The target is bacteriohemerythrin from Azovibrio restrictus, a member of a family of non-heme iron proteins that bind oxygen. The site is a mostly helical surface with a nonpolar stretch bordered by charged side chains, and it includes the target's aromatic C-terminal segment.

Target sequence: MEVITWKPEYDIGIQEIDEQHRRLVALINNLYNALVRKGSTEEIGQVIDEVIDYTKVHFAIEECLLRMFEYDDYDQHKRGHDLFVEKVLHIHRRFQSGDASVSMELFSLLRDWLIQHIQEKDTQYAPVLLKQGVKKSWLRKFW

Starting binder, a 70-residue minibinder: NRLRRKLRKRFKHASPEIQRLLERFADLVEKHGDDEDERMFEVVFDFAEEIDDDQAIANLLRVFTALLER

A model of the two together, with the target as the first chain:
């Protein structure tokens, strides 16, 4: 079941990043499905771990790209990532301490933040990076 | 060569797995990059040094390696 359906406006135009955003959406949908089918605490915990791990990897890759191109708003973009991870880890610690009810809170946070972040922040950096990367043949492999 | 010496010096205490991934990525950079590209790819090494999580470092290196192999 796809509680978040991919929409064309979520694509920012960098193929590797768009693929990673799609993977995040798929992982978030898996979390929702585990919650709705009342999966075990162990199963739900494994899905949560996978979402958090991939989120951190995705943020690292995105930040690395932004720093490569000396993107003017890099610090602001990274700060948004760091604040989000802090929120997610806070909820995760409550889950690990035995409060299984926070799993739906985590799903809602992931869903709402990701879609808003892609549409409001990630769409702004993509044309800047493309403009600078047109001179680099290796970079076109990302697009 | 200069990239390889810097890499070995900076990461001599990293796990053998991370060292192998760094060497493979450096091989691809030297094969397909010019001097300007080498400077940009040093950002990847800076990030790998900053991350305090071997799994995250490994995944970062694997993604950039795969992109260079395309």
């Amino acid at each position: 079941m796809e509680v978040i359906t991919w929409k064309p406006e979520y694509d920012i135009g960098i193929q590797e990043i768009d693929e990673q955003h799609r993977r995040l959406v798929a992982l978030i949908n898996n979390l929702y499905n585990a919650l709705v089918r009342k999966g075990s605490t162990e199963e739900i915990g494994q899905v949560i771990d996978e979402v958090i791990d991939y989120t951190k990897v995705h943020f690292a890759i995105e930040e690395c790209l932004l720093r490569m191109f000396e993107y003017d708003d890099y610090d602001q973009h990274k700060r948004g990532h760091d604040l989000f991870v802090e929120k997610v880890l806070h909820i995760h610690r409550r889950f690990q301490s035995g409060d299984a009810s926070v799993s739906m809170e985590l799903f809602s946070l992931l869903r709402d933040w990701l879609i808003q972040h892609i549409q409001e922040k990630d769409t702004q950096y993509a044309p800047v990076l493309l403009k600078q990367g047109v001179k680099k043949s290796w970079l076109r492999k990302f697009w | 060569n200069r990239l390889r010496r810097k890499l070995r010096k900076r990461f001599k205490h990293a796990s053998p797995e991370i060292q192998r991934l760094l060497e493979r990525f450096a091989d691809l950079v030297e094969k397909h990059g010019d001097d300007e590209d080498e400077r940009m790819f040093e950002v990847v090494f800076d990030f790998a040094e900053e991350i305090d999580d071997d799994q995250a470092i490994a995944n970062l290196l694997r993604v950039f390696t795969a992109l260079l192999e395309r």

All structures and outcomes here are computed, so each change in binding is a prediction rather than a measurement.

The starting binder meets the site with helices 3 and 4 and its final loop. Its nonpolar side chains lie against target I61, C64, M68, W138 and F142, with salt bridges to target E16, R67 and K136. Each mutant is made from the best design so far and compared with it.

## Mutant 1: Q55->R

The edit Q55->R, in binder helix 4, is predicted to strengthen binding. The glutamine has no stable contact with the target, whereas the arginine forms a salt bridge with target D53. A longer, positive side chain seems to bring this acidic residue within reach. The edit is carried forward.

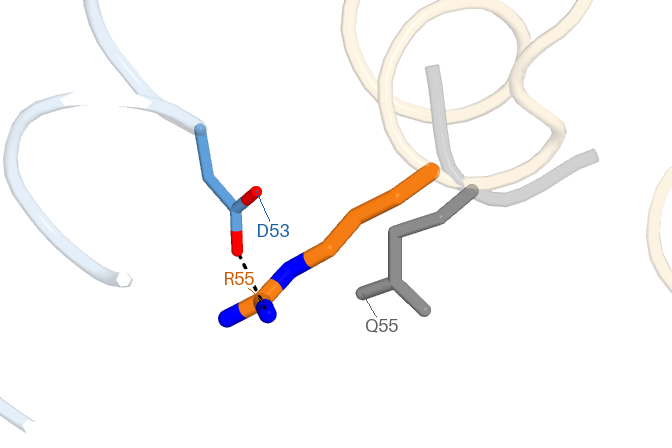
Q55->R beside target D53, with the old side chain in gray, the new one in orange and target residues in blue. These views use one predicted model apiece and draw its polar contacts as dashes; the discussion ignores those that don't recur across predictions.

## Mutant 2: F64->W

With F64->W in helix 4, predicted binding is much weaker. The phenylalanine rests against target C64, L65, M68 and W138, while the tryptophan mutant cannot be placed on the target with confidence. The larger ring probably does not fit this closely surrounded position, and F64 is retained.

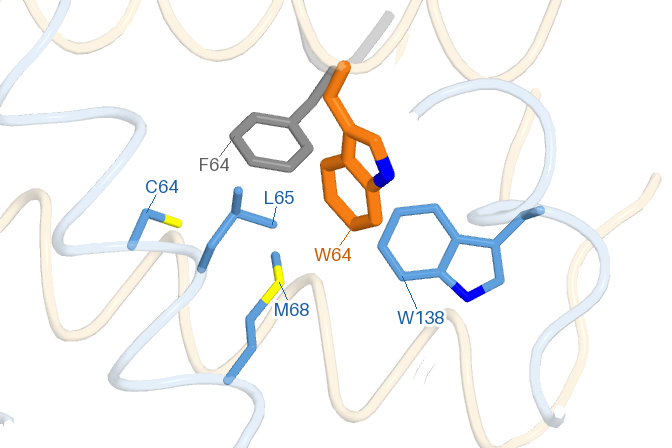
F64->W, overlaid on the earlier design's pose, with target C64, L65, M68 and W138.

## Mutant 3: R70->E

For R70->E, at the binder's C-terminus, the predicted effect is strongly negative. The arginine's backbone hydrogen bond to target K141 gives way to a glancing contact, and binder M40 and F64 lose touch with target F69 and W138, respectively. A backbone bond does not itself require arginine, so the cause may be indirect. Target E16, which pairs with R70 in the starting model, could repel a glutamate. The edit is discarded.

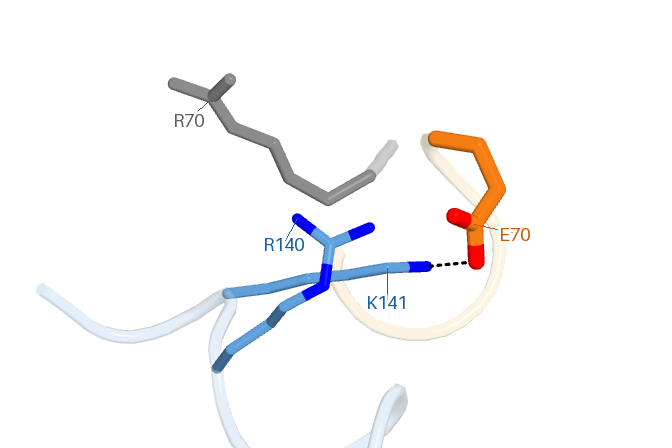
R70->E with target R140 and K141.

## Mutant 4: F41->M

Making F41->M in helix 3 is predicted to weaken binding sharply. The phenylalanine lies against target W138, and with methionine no reliable complex emerges. Both side chains are nonpolar, which suggests that the flat, rigid ring matters, either against the tryptophan or within the binder's own fold. F41 stays.

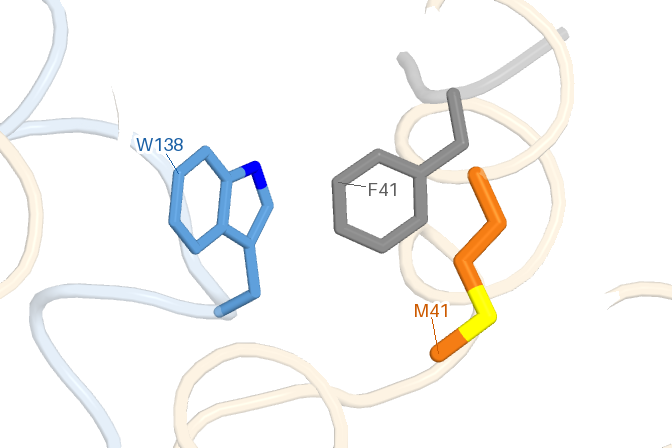
F41->M next to target W138.

## Mutant 5: L67->Y

Predicted binding is far weaker after L67->Y in helix 4. The leucine contacts target F142, but the tyrosine leaves the binder's placement uncertain. A rigid ring tipped with a hydroxyl may be hard to accommodate against the target's C-terminal helix. The edit is dropped.

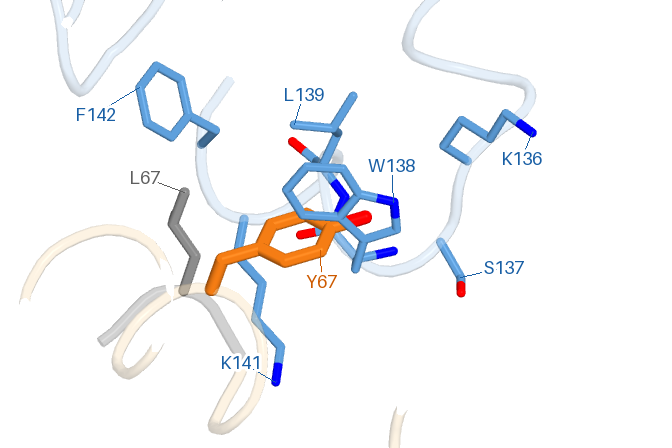
L67->Y, superimposed on the earlier design's pose, with target K136 through F142.

## Mutant 6: E36->N

The helix 3 edit E36->N has a large negative predicted effect. In the best design so far the glutamate only grazes target K136, yet the asparagine mutant has no dependable bound arrangement. So faint a contact does not explain the result, although lost attraction to the lysine or a less stable helix could contribute. E36 is kept.

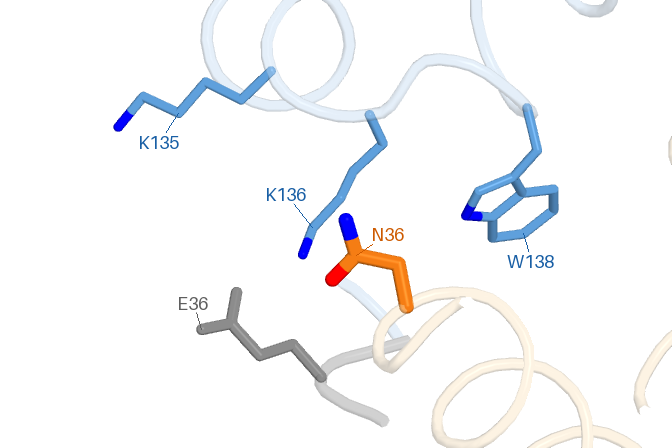
E36->N, placed on the earlier design's pose, with target K135, K136 and W138.

## Mutant 7: L67->M

With L67->M in helix 4, predicted binding is stronger. The leucine reaches only target F142, while the methionine lies against both F142 and W138, although binder F64 gives up its own contact with W138. A flexible, unbranched, nonpolar chain can plausibly settle against these rings in a way that the rigid tyrosine cannot. The best design so far becomes Q55->R/L67->M.

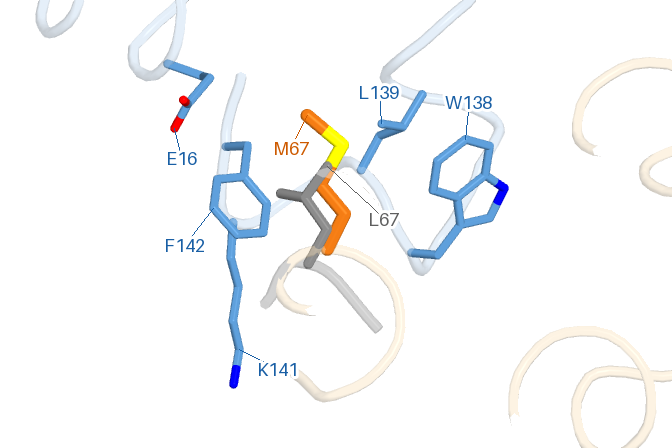
L67->M with target E16, W138, L139, K141 and F142.

## Mutant 8: A56->I

The predicted effect of A56->I, in helix 4, is positive. The alanine scarcely reaches target V57, whereas the isoleucine fits against both V57 and target K56. The added bulk likely buries nonpolar surface on the valine and the lysine's hydrocarbon stem. This edit is adopted, giving Q55->R/A56->I/L67->M.

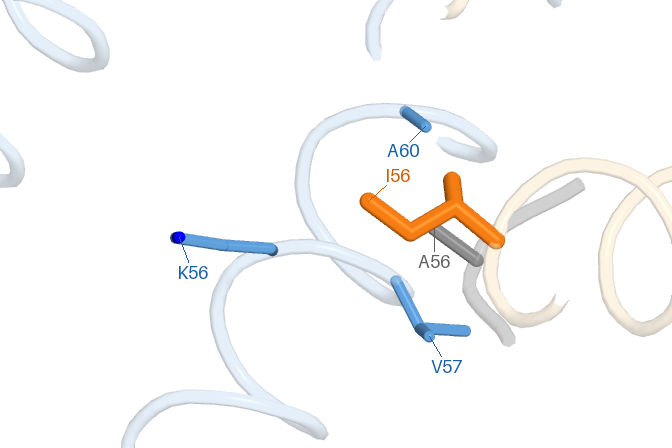
A56->I facing target K56, V57 and A60.

## Mutant 9: F64->A

Predicted binding becomes much weaker with F64->A in helix 4. The phenylalanine covers target C64, L65 and M68, but the alanine keeps no lasting contact. Binder H32 and D37 also lose interactions with target W138, and D37 its packing against target K136, while binder F47 newly touches target A60. Taken with the tryptophan mutant, this suggests a space well matched to phenylalanine, which is retained.

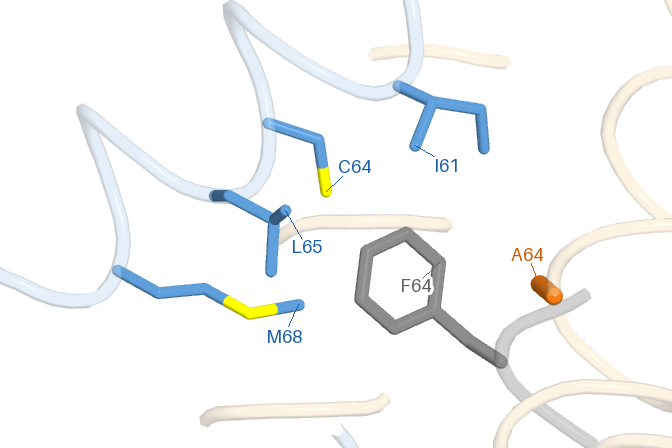
F64->A with target I61, C64, L65 and M68.

## Mutant 10: A66->R

The edit A66->R, in helix 4, leaves predicted binding essentially unchanged. The alanine makes no consistent contact, and the arginine adds a salt bridge with target E16, while binder D37 stops packing against target K136. An exposed ion pair may barely repay the cost of ordering a long side chain and displacing water. The edit is not adopted.

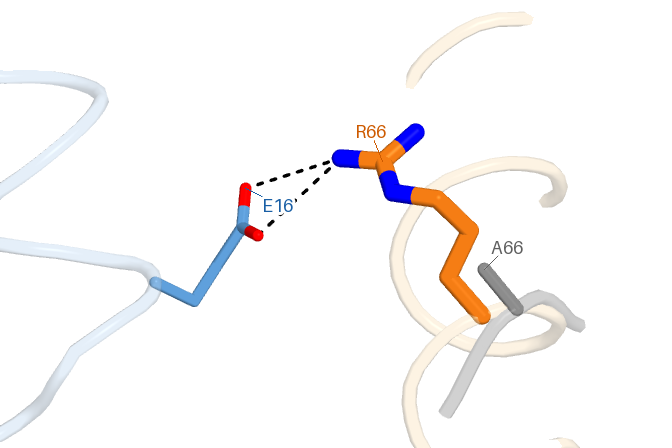
A66->R near target E16.

## Mutant 11: M40->R

For M40->R in helix 3, the predicted effect is neutral. The methionine contacts target M68, F69 and W138. The arginine keeps M68 and F69 and hydrogen bonds to the M68 backbone, but it loses W138 and brings its positive charge close to target K136. These gains and costs may cancel, and M40 remains.

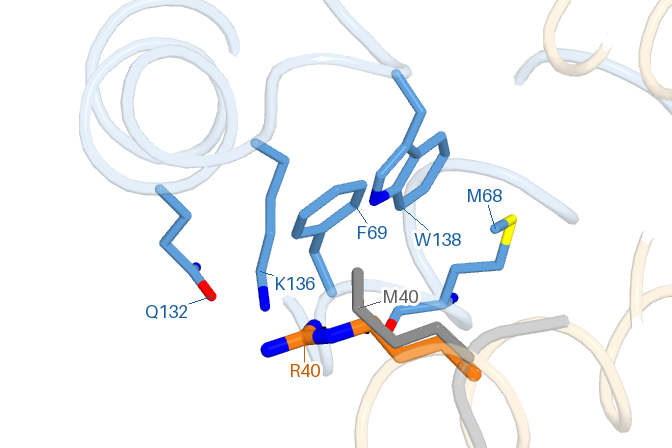
M40->R with target M68, F69, Q132, K136 and W138.

## Mutant 12: N59->A

Predicted binding is about the same with N59->A in helix 4. Asparagine and alanine both touch target V57, so the amide appears to add little against this nonpolar neighbor. The best design so far is unchanged.

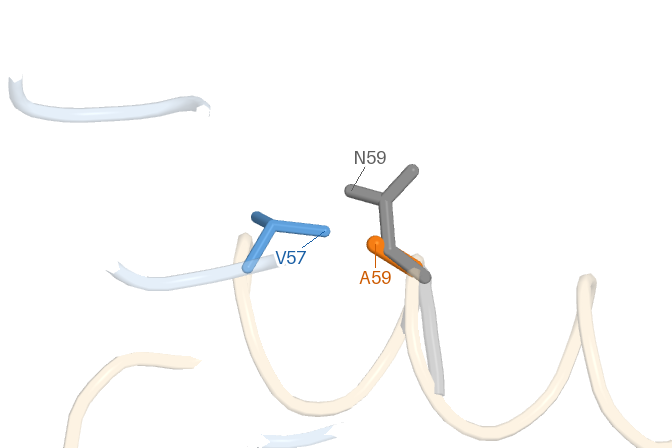
N59->A beside target V57.

## Mutant 13: M40->Y

The edit M40->Y, in helix 3, makes no appreciable difference to predicted binding. The tyrosine preserves the methionine's contacts with target M68, F69 and W138 and also reaches target K136. As with arginine, the position seems to accept a different large side chain that still covers M68 and F69. Methionine is again kept.

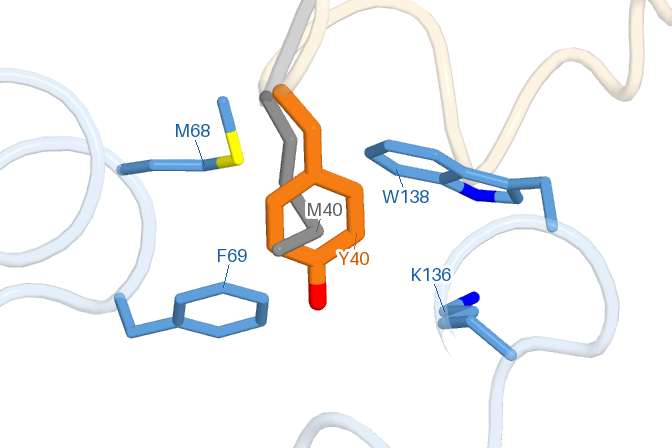
M40->Y with target M68, F69, K136 and W138.

## Mutant 14: V43->K

With V43->K in helix 3, predicted binding holds roughly level. The valine sits against target R67 and M68, while the lysine keeps M68, leaves R67 and forms a salt bridge with target E70. Elsewhere binder F47 gains target A60, but binder I56 separates from target K56 and V57. The new ion pair may be offset by lost packing, and the edit is not carried forward.

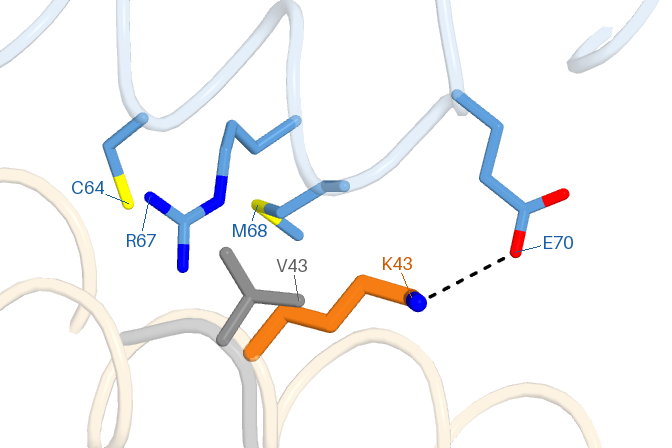
V43->K with target C64, R67, M68 and E70.

## Mutant 15: F47->E

The edit F47->E, in helix 3, is predicted to weaken binding greatly. The ring spans target E63, C64 and R67, whereas the glutamate mutant yields no trustworthy docked structure. Although a glutamate could in principle pair with R67, it removes a broad nonpolar face and probably puts negative charge beside E63. F47 stays in place.

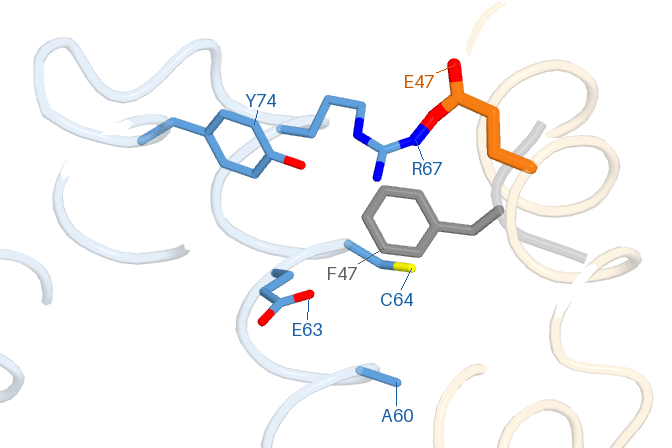
F47->E with target A60, E63, C64, R67 and Y74.

## Mutant 16: M67->K

The predicted effect of M67->K, in helix 4, is negative. The lysine keeps target F142, touches target K141 and forms a salt bridge with target E16, but it gives up the methionine's contact with target W138. Binder M40, L60 and F64 gain packing, while binder H32 loses target W138 and binder D37 loses its salt bridge with target K136. Across the variants here, a flexible and uncharged chain seems best suited to the aromatic pair, so M67 is retained.

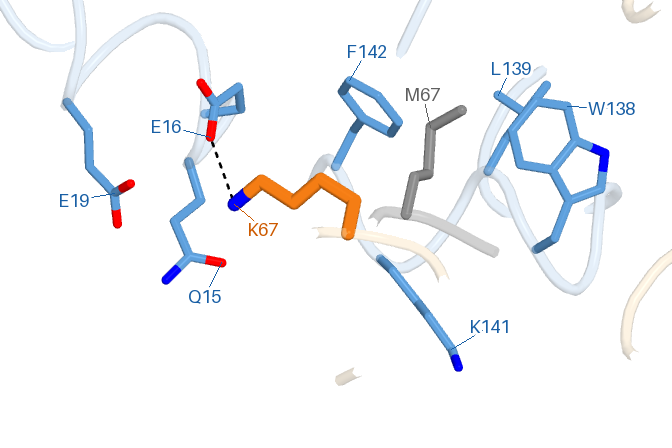
M67->K with target E16, W138, K141, F142 and neighboring residues.

## Mutant 17: V44->T

Predicted binding is far weaker with V44->T in helix 3. The valine rests on target C64, while the threonine only brushes C64 and target M68. Binder D37 loses its salt bridge with target K136 and binder M40 leaves target F69, despite new contacts from binder E36 to target K136 and binder F47 to target A60. As the two side chains are similar in size, the likely cost is a hydroxyl in nonpolar surroundings. The edit is rejected.

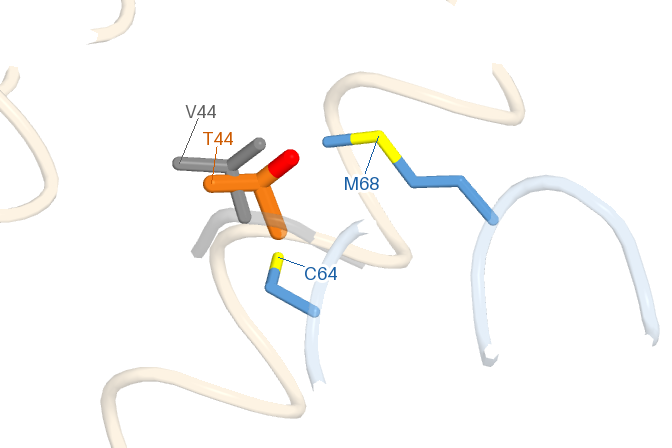
V44->T opposite target C64 and M68.

## The final design

The best design overall is Q55->R/A56->I/L67->M. Its predicted binding is much stronger than that of the starting binder, and its interface is modelled with confidence.

Final sequence: NRLRRKLRKRFKHASPEIQRLLERFADLVEKHGDDEDERMFEVVFDFAEEIDDDRIIANLLRVFTAMLER

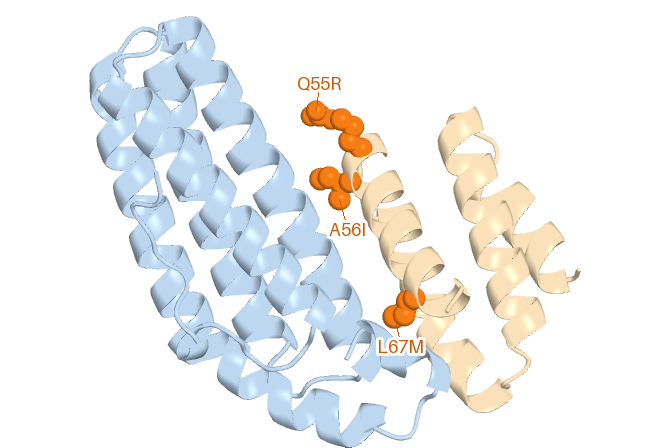
The final complex, with the target in pale blue, the binder in pale orange and the side chains that differ from the start as orange spheres.

## What the target wants from a binder

The predictions favor a closely fitted nonpolar center over target C64, L65 and M68, supplied by binder V44, F47 and F64. Against target W138 and F142, they favor phenylalanine at binder position 41 and methionine at 67. At the other end of the site, they favor isoleucine at binder position 56 against target K56 and V57, and arginine at 55 opposite target D53.

Binder E36 and R70 are best preserved, although their contacts do not fully explain why. Binder positions 40, 43, 59 and 66 tolerate the edits tried without predicted gain, so an added salt bridge is not always an improvement. The predictions disfavor a polar side chain at binder position 44, an acid at 47 or 70, a much smaller or a larger side chain at 64, loss of the ring at 41, and tyrosine or lysine at 67.